# Designing a minibinder against a family I36 peptidase inhibitor

The target is a peptidase inhibitor of family I36 from Streptomycetaceae.

Target sequence: MPALRKIVVTAAVLASTVITAYPSSAQPLTSSSAPSSAHAPLGTGSWHAYWEADWKGADTTFSGNTGDCHYVGNNWNDHIRSARADGANTKVELWDNFDCTGGSITIDGSGYHSIGDWVSAYRVTS

Starting binder: VSEMSLTVKGAENLENYSDEELAELALSYYPNMKEAFDQMPNAEFSVEILPDDELIVRFRRRPQ

Computed backbone of the complex, before any changes:
Amino acid sequence: MPALRKIVVTAAVLASTVITAYPSSAQPLTSSSAPSSAHAPLGTGSWHAYWEADWKGADTTFSGNTGDCHYVGNNWNDHIRSARADGANTKVELWDNFDCTGGSITIDGSGYHSIGDWVSAYRVTS
Amino acid sequence: VSEMSLTVKGAENLENYSDEELAELALSYYPNMKEAFDQMPNAEFSVEILPDDELIVRFRRRPQ
Repeated sequence: MPALRKIVVTAAVLASTVITAYPSSAQPLTSSSAPSSAHAPLGTGSWHAYWEADWKGADTTFSGNTGDCHYVGNNWNDHIRSARADGANTKVELWDNFDCTGGSITIDGSGYHSIGDWVSAYRVTS
Repeated sequence: VSEMSLTVKGAENLENYSDEELAELALSYYPNMKEAFDQMPNAEFSVEILPDDELIVRFRRRPQ
């Protein structure tokens, strides 16, 4: 069976464009539609951290803007034993270093049952 | 979907190793993450070698 080959990471940005005509009325405060927003905008997401494995024990919710690295705080640092993202389309990277470098796992709504004592930071990615 | 990403910097002669050897090397640098890795039996993996002897190994559980 062929093994996975080495993969050079290529940054591929899929751009979606929406062509909309703006109304001629001048009401910029009420313009809620943006002609370039074809996808859901990059926004915020949240996830639950648990003090024990299997989503047990004390819990808290963390949130953030997509792309931003956040420290989990002195109380939760190295003590997040299980976690899951809030929502079917939410993904969160959990990193071992405060600056979102080194090693990571990515969680979604199915989460991780047993992480171990190493998570220091997170970044919401969708 | 579950993924794990491990970055190793400063290892030498990375191009002389097989992909499986590189994956094992990356895991050896992150013994603290073994419990999380054990949640991904039979994971697929990929290897990327970047300039300046940087190795990134990604593990992904196959979708059910």

All structures and binding effects here are computed, not measured, and may be mistaken.

## Step 1: V1->N/M33->S/Q39->I

Problem: In the starting binder, our first baseline, V1 makes a backbone hydrogen bond to target D108. On helix 2, M33 rests against target G103, S104 and W118, and Q39 against target Y112. What follows from replacing all three?

Solution: The modelled interface deteriorates sharply, and the baseline stays. No reliable pose emerges. Serine may be too small and polar to replace methionine, though any of the mutations could contribute.

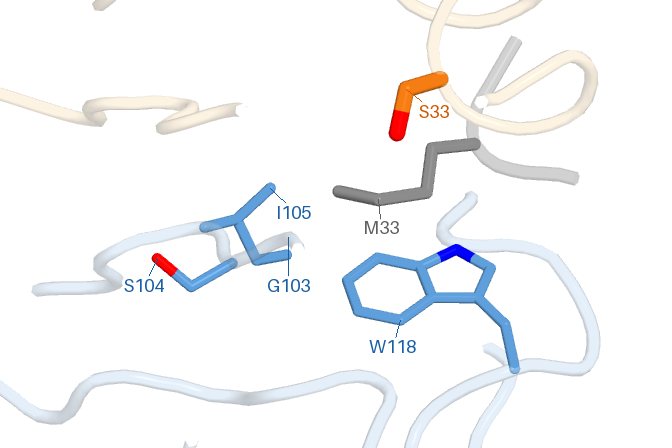
M33->S overlaid on the earlier pose, with the old side chain gray, the new one orange, and target G103, S104, I105 and W118 blue. Each close-up shows one of several predicted models, with close polar atoms joined by dashes; the text follows the consensus of the predictions, so the two can differ.

## Step 2: S2->K/E35->P/P41->G

Problem: Binder S2, on strand 1, touches target Y112. E35, on helix 2, lies along target S114 to G116 and hydrogen-bonds to S114. The binder's loop residue P41 has no stable contact. How does this trio fare?

Solution: The modelled interface improves, and all three mutations enter the baseline. In a shifted pose, K2 keeps target Y112 and bonds to the backbone of G111, while P35 retains the packing without the bond. Binder E3, D19 and Q39 gain contacts, and V1 loses its bond. Lysine's longer reach plausibly helps.

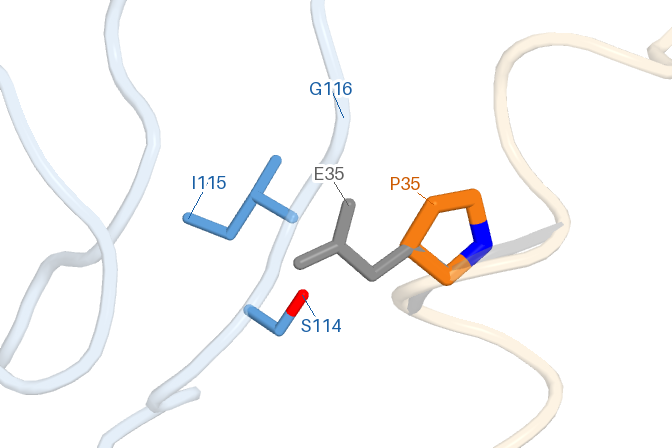
E35->P beside target S114, I115 and G116, with the old binder overlaid on the new pose.

## Step 3: V1->N/E3->I/E44->F

Problem: Binder V1 now grazes target D108, and E44, on strand 2, grazes target V8. The backbone of E3, on strand 1, bonds to target T106 and Y112. Do these side chains matter?

Solution: The variant is about level by the score and is not kept. I3 preserves both bonds, which need no particular side chain. N1 bonds to target D108 and F44 meets target V9 and A11, but binder D19 loses target I7 and its salt bridge to R5, perhaps cancelling the gains.

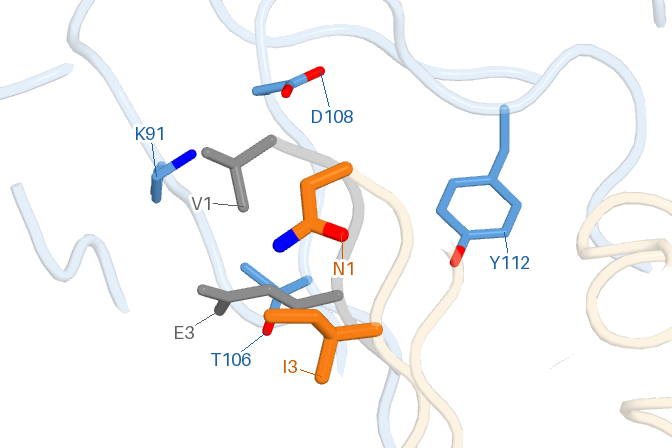
E3->I and V1->N with target K91, T106, D108 and Y112.

## Step 4: S18->V/L27->M/F59->E

Problem: Binder S18 in a loop, L27 on helix 1 and F59 on strand 3 make no lasting target contact. What happens when they change?

Solution: The result is far inferior by the score. V18 only brushes target R5, while the pose moves and binder E3 and T7 lose contacts with target Y112 and G102. A charge replacing hydrophobic F59 may disturb the binder's own core.

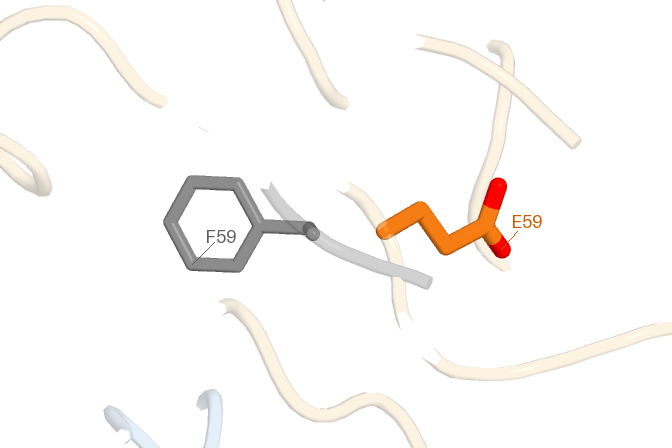
F59->E, with the old binder overlaid on the new pose and no target residue near enough to draw.

## Step 5: L22->V/L27->F/E44->I

Problem: On binder helix 1, L22 skims target R5 and L27 has no regular target partner. E44 skims target V8. What does this hydrophobic set do?

Solution: The modelled interface deteriorates greatly. I44 reaches target T10, but binder D19 loses its salt bridge to target R5, and E3 its bond to target Y112. Resizing the two leucines may reposition the helix.

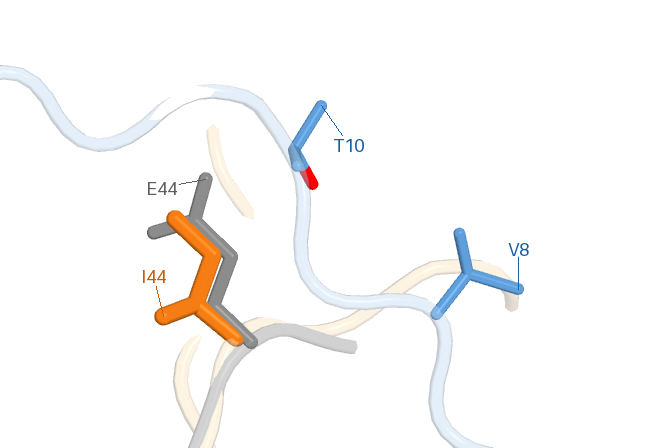
E44->I near target V8 and T10, with the old binder overlaid on the new pose.

## Step 6: Q39->E/A43->V

Problem: Binder Q39 sits against target Y112, H113 and S114, bonding to the backbone of the last two. A43, on strand 2, grazes target V9. How do an acid and a branched side chain compare?

Solution: This pair is superior by the score and joins the baseline. E39 keeps both backbone bonds and adds a hydrogen bond to target H113, a plausible benefit of placing a carboxylate beside histidine. V43 has no stable contact, though it could act indirectly. Binder V1 regains target D108 and Y30 gains target D96, while E3 loses target Y112.

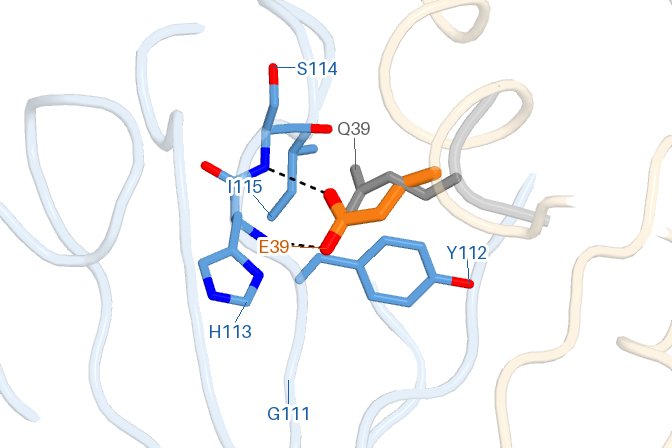
Q39->E beside the target loop from G111 to I115.

## Step 7: K2->W/M40->V

Problem: Binder K2 and M40, the latter on helix 2, both lean on target Y112, and K2 bonds to the backbone of target G111. What changes with tryptophan and valine?

Solution: By the score, the variant is much inferior. Both new residues still touch target Y112, but the pose shifts and the G111 bond disappears. A rigid ring probably cannot place a hydrogen-bond donor where flexible lysine does.

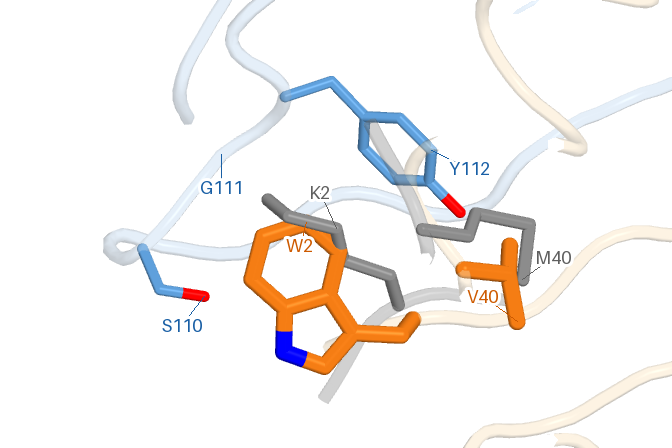
K2->W and M40->V with target S110, G111 and Y112.

## Step 8: N32->R/E39->N

Problem: On binder helix 2, N32 rests on target W118, and E39 engages target Y112 to S114. What comes of lengthening one and shortening the other?

Solution: The modelled interface deteriorates severely. With no dependable pose, contacts cannot explain why. Arginine may crowd target W118, or asparagine may fall short of the target loop.

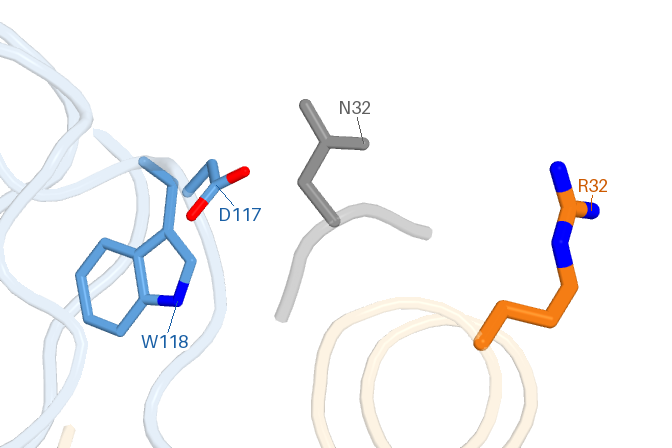
N32->R overlaid on the earlier pose, near target D117 and W118.

## Step 9: Y30->N/F45->N/R62->Y

Problem: The binder's loop residue Y30 covers target D96, G102 and G103. F45, on strand 2, pairs backbones with target I7, and R62, in a loop, has no firm contact. What does redistributing the aromatic rings do?

Solution: It leaves the design far inferior by the score. N30 loses its hold, and binder T7 loses its bonds to target G102. N45 moves to target L4, and Y62 grazes target A3. The target's glycines expose flat backbone that probably suits a broad ring.

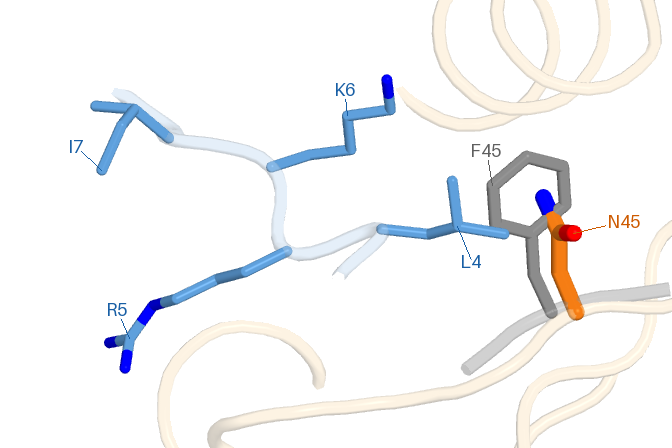
F45->N with target L4, R5, K6 and I7.

## Step 10: K2->W/E39->S/F45->R

Problem: Binder K2 and E39 hydrogen-bond to the target's G111 to S114 loop, and F45 to target I7. How does the design respond to these mutations?

Solution: The modelled interface deteriorates heavily. W2 only skims target T106 and D108, S39 hardly reaches the loop, and R45 finds no stable partner. Binder P35 also leaves target S114 and I115. Removing two links to one loop probably loosens it.

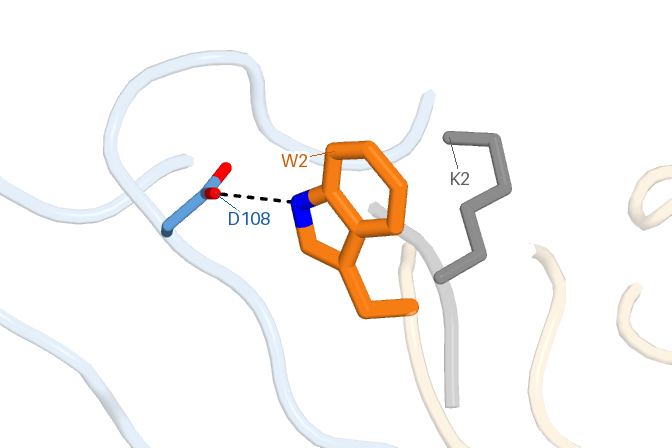
K2->W near target D108, with the old binder overlaid on the new pose.

## Step 11: K2->S/P35->E

Problem: Binder K2 contacts target G111 and Y112, and P35 lies along target S114 to G116. What if both return to their starting identities?

Solution: The reversion is inferior by the score. S2 merely brushes target T106, and E35 engages only target G116. Binder A36 and E39 lose bonds to target S114 and H113, respectively. Since binder G41 remains, K2, P35 or both likely contribute to the gain in step 2.

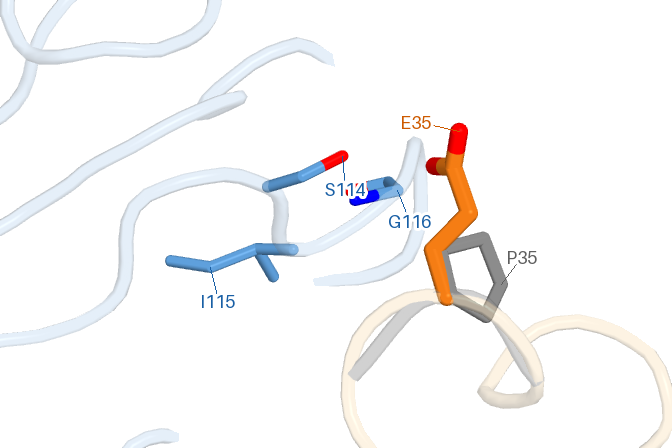
P35->E beside target S114, I115 and G116, with the old binder overlaid on the new pose.

## Step 12: E3->Q/E44->D

Problem: Binder E3 pairs backbones with target T106, and E44 now grazes target I7. What is the effect of two conservative mutations?

Solution: The modelled interface holds roughly steady, and the baseline stays. Despite a shifted pose, Q3 keeps the pairing, and D44 grazes target T10. As in step 3, position 3 seems to work through its backbone.

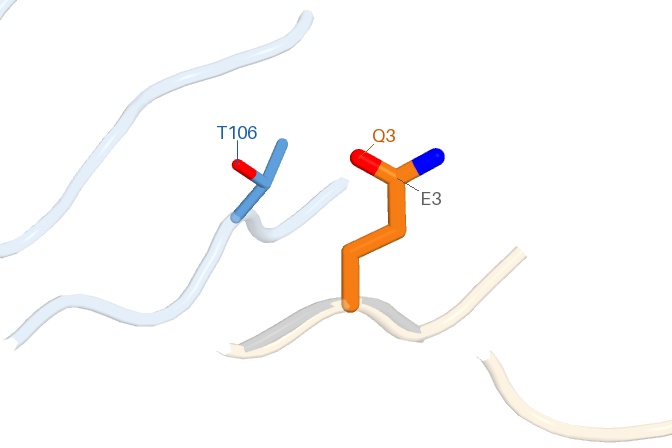
E3->Q beside target T106, with the old binder overlaid on the new pose.

## Step 13: Y30->S/M33->Y/F45->W

Problem: Binder Y30 and M33 together cover target D96, G102 to S104 and W118, while F45 bonds to target I7. What happens when the tyrosine moves and residue 45 grows?

Solution: The design is markedly inferior by the score. Y33 bonds to target D96 and G103 and touches W118, but S30 disengages and W45 only skims target T10. Binder T7 again loses its bonds to target G102, suggesting that Y30 helps hold them in place.

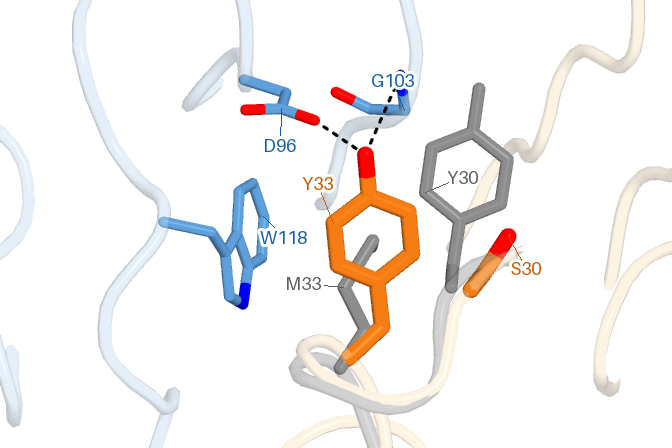
M33->Y and Y30->S with target D96, G103 and W118, the old binder overlaid on the new pose.

## Step 14: N32->V/V43->S

Problem: Binder N32 touches target W118, while V43 has no consistent contact. What does exchanging their polar and nonpolar character do?

Solution: The modelled interface deteriorates steeply, leaving no trustworthy pose to inspect. Valine may suit helix 2 poorly, or serine may weaken strand 2. Like step 8, this hints at a role for N32 without isolating it.

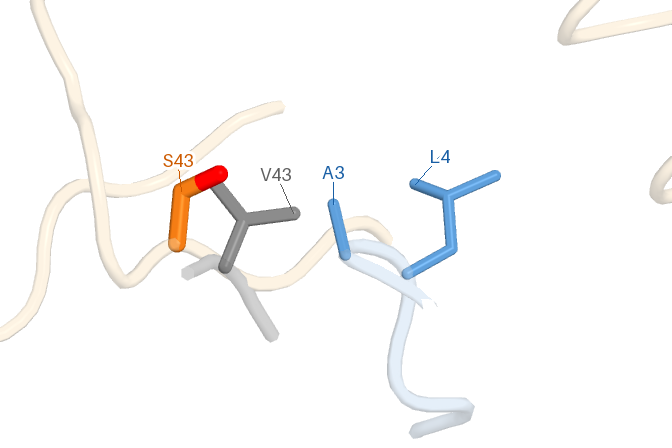
V43->S overlaid on the earlier pose, near target A3 and L4.

## Step 15: P35->D/S46->E

Problem: Binder P35 lies against target S114 to G116, and S46, on strand 2, has no lasting contact. How do two acids fare?

Solution: They roughly tie with the baseline by the score and are not adopted. D35 touches and hydrogen-bonds to target S114, E46 stays unengaged, and binder A36 loses target I115. The new bond may offset the reduced packing.

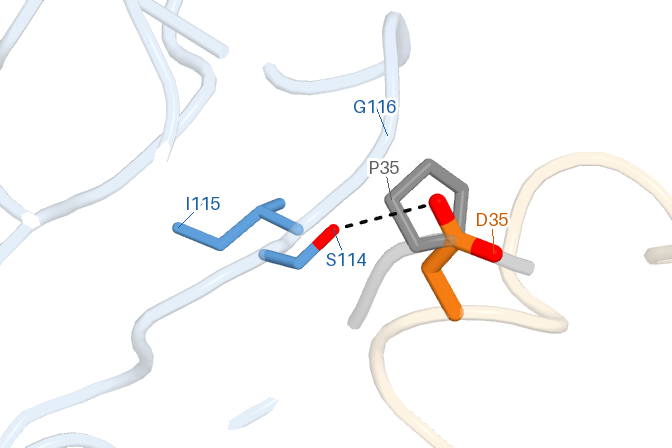
P35->D with target S114, I115 and G116.

## Step 16: N42->L/S46->A

Problem: Neither N42, in a binder loop, nor S46 regularly meets the target. What follows from making both nonpolar?

Solution: The modelled interface rates about the same, so the baseline stands. The pose shifts, with L42 grazing target S16 and A46 target Y22, probably too lightly to matter.

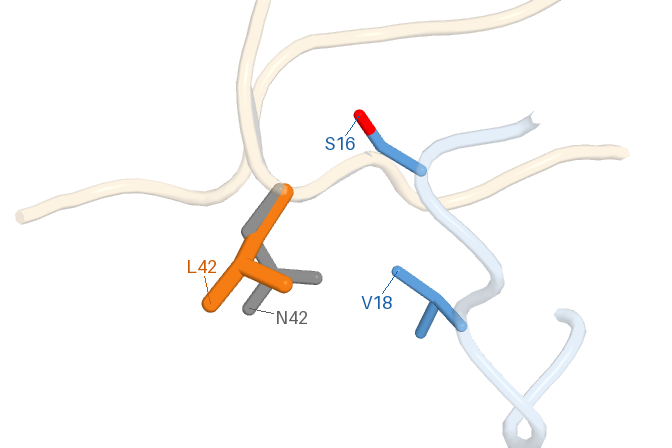
N42->L near target S16 and V18, with the old binder overlaid on the new pose.

## Step 17: E20->Q/F45->Y

Problem: Binder E20, on helix 1, lacks a stable contact, and F45 pairs backbones with target I7. What does removing a charge and adding a hydroxyl do?

Solution: By the score, little changes, and the baseline is retained. Y45 now rests on target A12, and binder Y30 loses target D96. The pairing with target I7 thus appears replaceable.

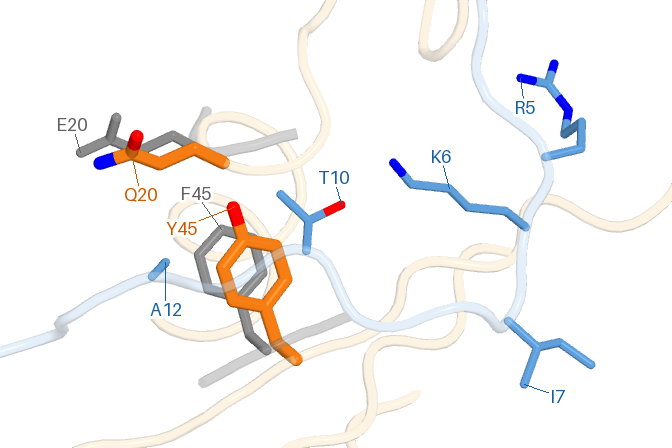
F45->Y and E20->Q with target R5, K6, I7, T10 and A12.

## Step 18: Y30->S/A36->I

Problem: Binder Y30 covers target D96, G102 and G103. A36, on helix 2, nestles against target Y112 and I115 and pairs backbones with S114. What if the first shrinks and the second grows?

Solution: The modelled interface deteriorates strongly. S30 only brushes the glycines, and I36 meets target I105, Y112 and W118 without the S114 bond. Binder K2 trades target G111 and Y112 for a salt bridge to D108. Isoleucine may wedge the helix away from the loop, although losing Y30 could suffice.

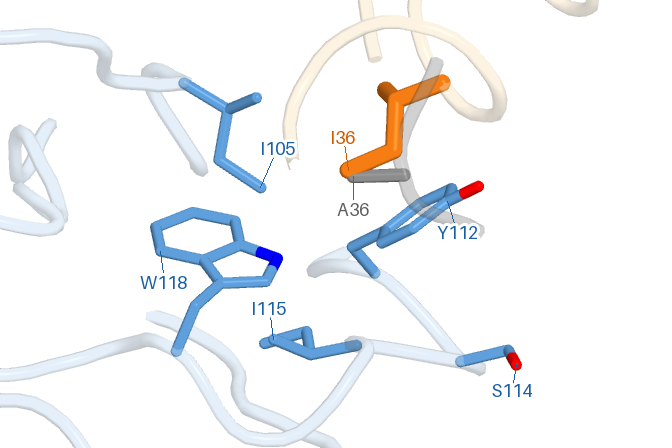
A36->I with target I105, Y112, S114, I115 and W118.

## The resulting design

The best design is the baseline from step 6, carrying S2->K/E35->P/Q39->E/P41->G/A43->V. It is far superior to the start by the score, and its interface is predicted with confidence.

Final binder: VKEMSLTVKGAENLENYSDEELAELALSYYPNMKPAFDEMGNVEFSVEILPDDELIVRFRRRPQ

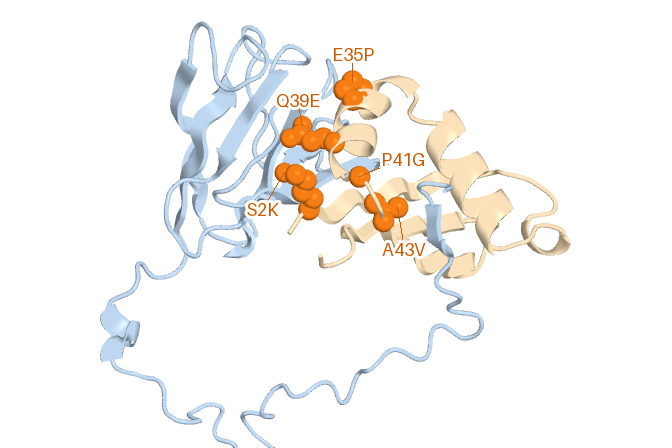
The final complex, with the target pale blue, the binder pale orange and side chains that differ from the start as orange spheres.

## What this target wants

The predictions favor a binder strand whose residues 3, 5 and 7 pair backbones with target T106, S104 and G102, with binder M4 against target I105. The side chain at position 3 can vary.

Along the target's G111 to G116 loop, they favor long hydrogen-bonding residues, lysine at binder position 2 and glutamate at 39, with small alanine at 36, methionine at 40, and proline or aspartate at 35. Over target G102, G103 and W118, the preferred binder set is aromatic Y30, compact polar N32 and flexible hydrophobic M33.

The predictions argue against shrinking binder positions 30, 33 or 39, placing tryptophan at 2, enlarging 36, or disturbing likely core residues such as L27 and F59. Because the mutations come in groups, these individual preferences remain inferences. New contacts with the target's N-terminal segment bring no predicted gain by themselves, so preserving the strand pairing and loop contacts comes first.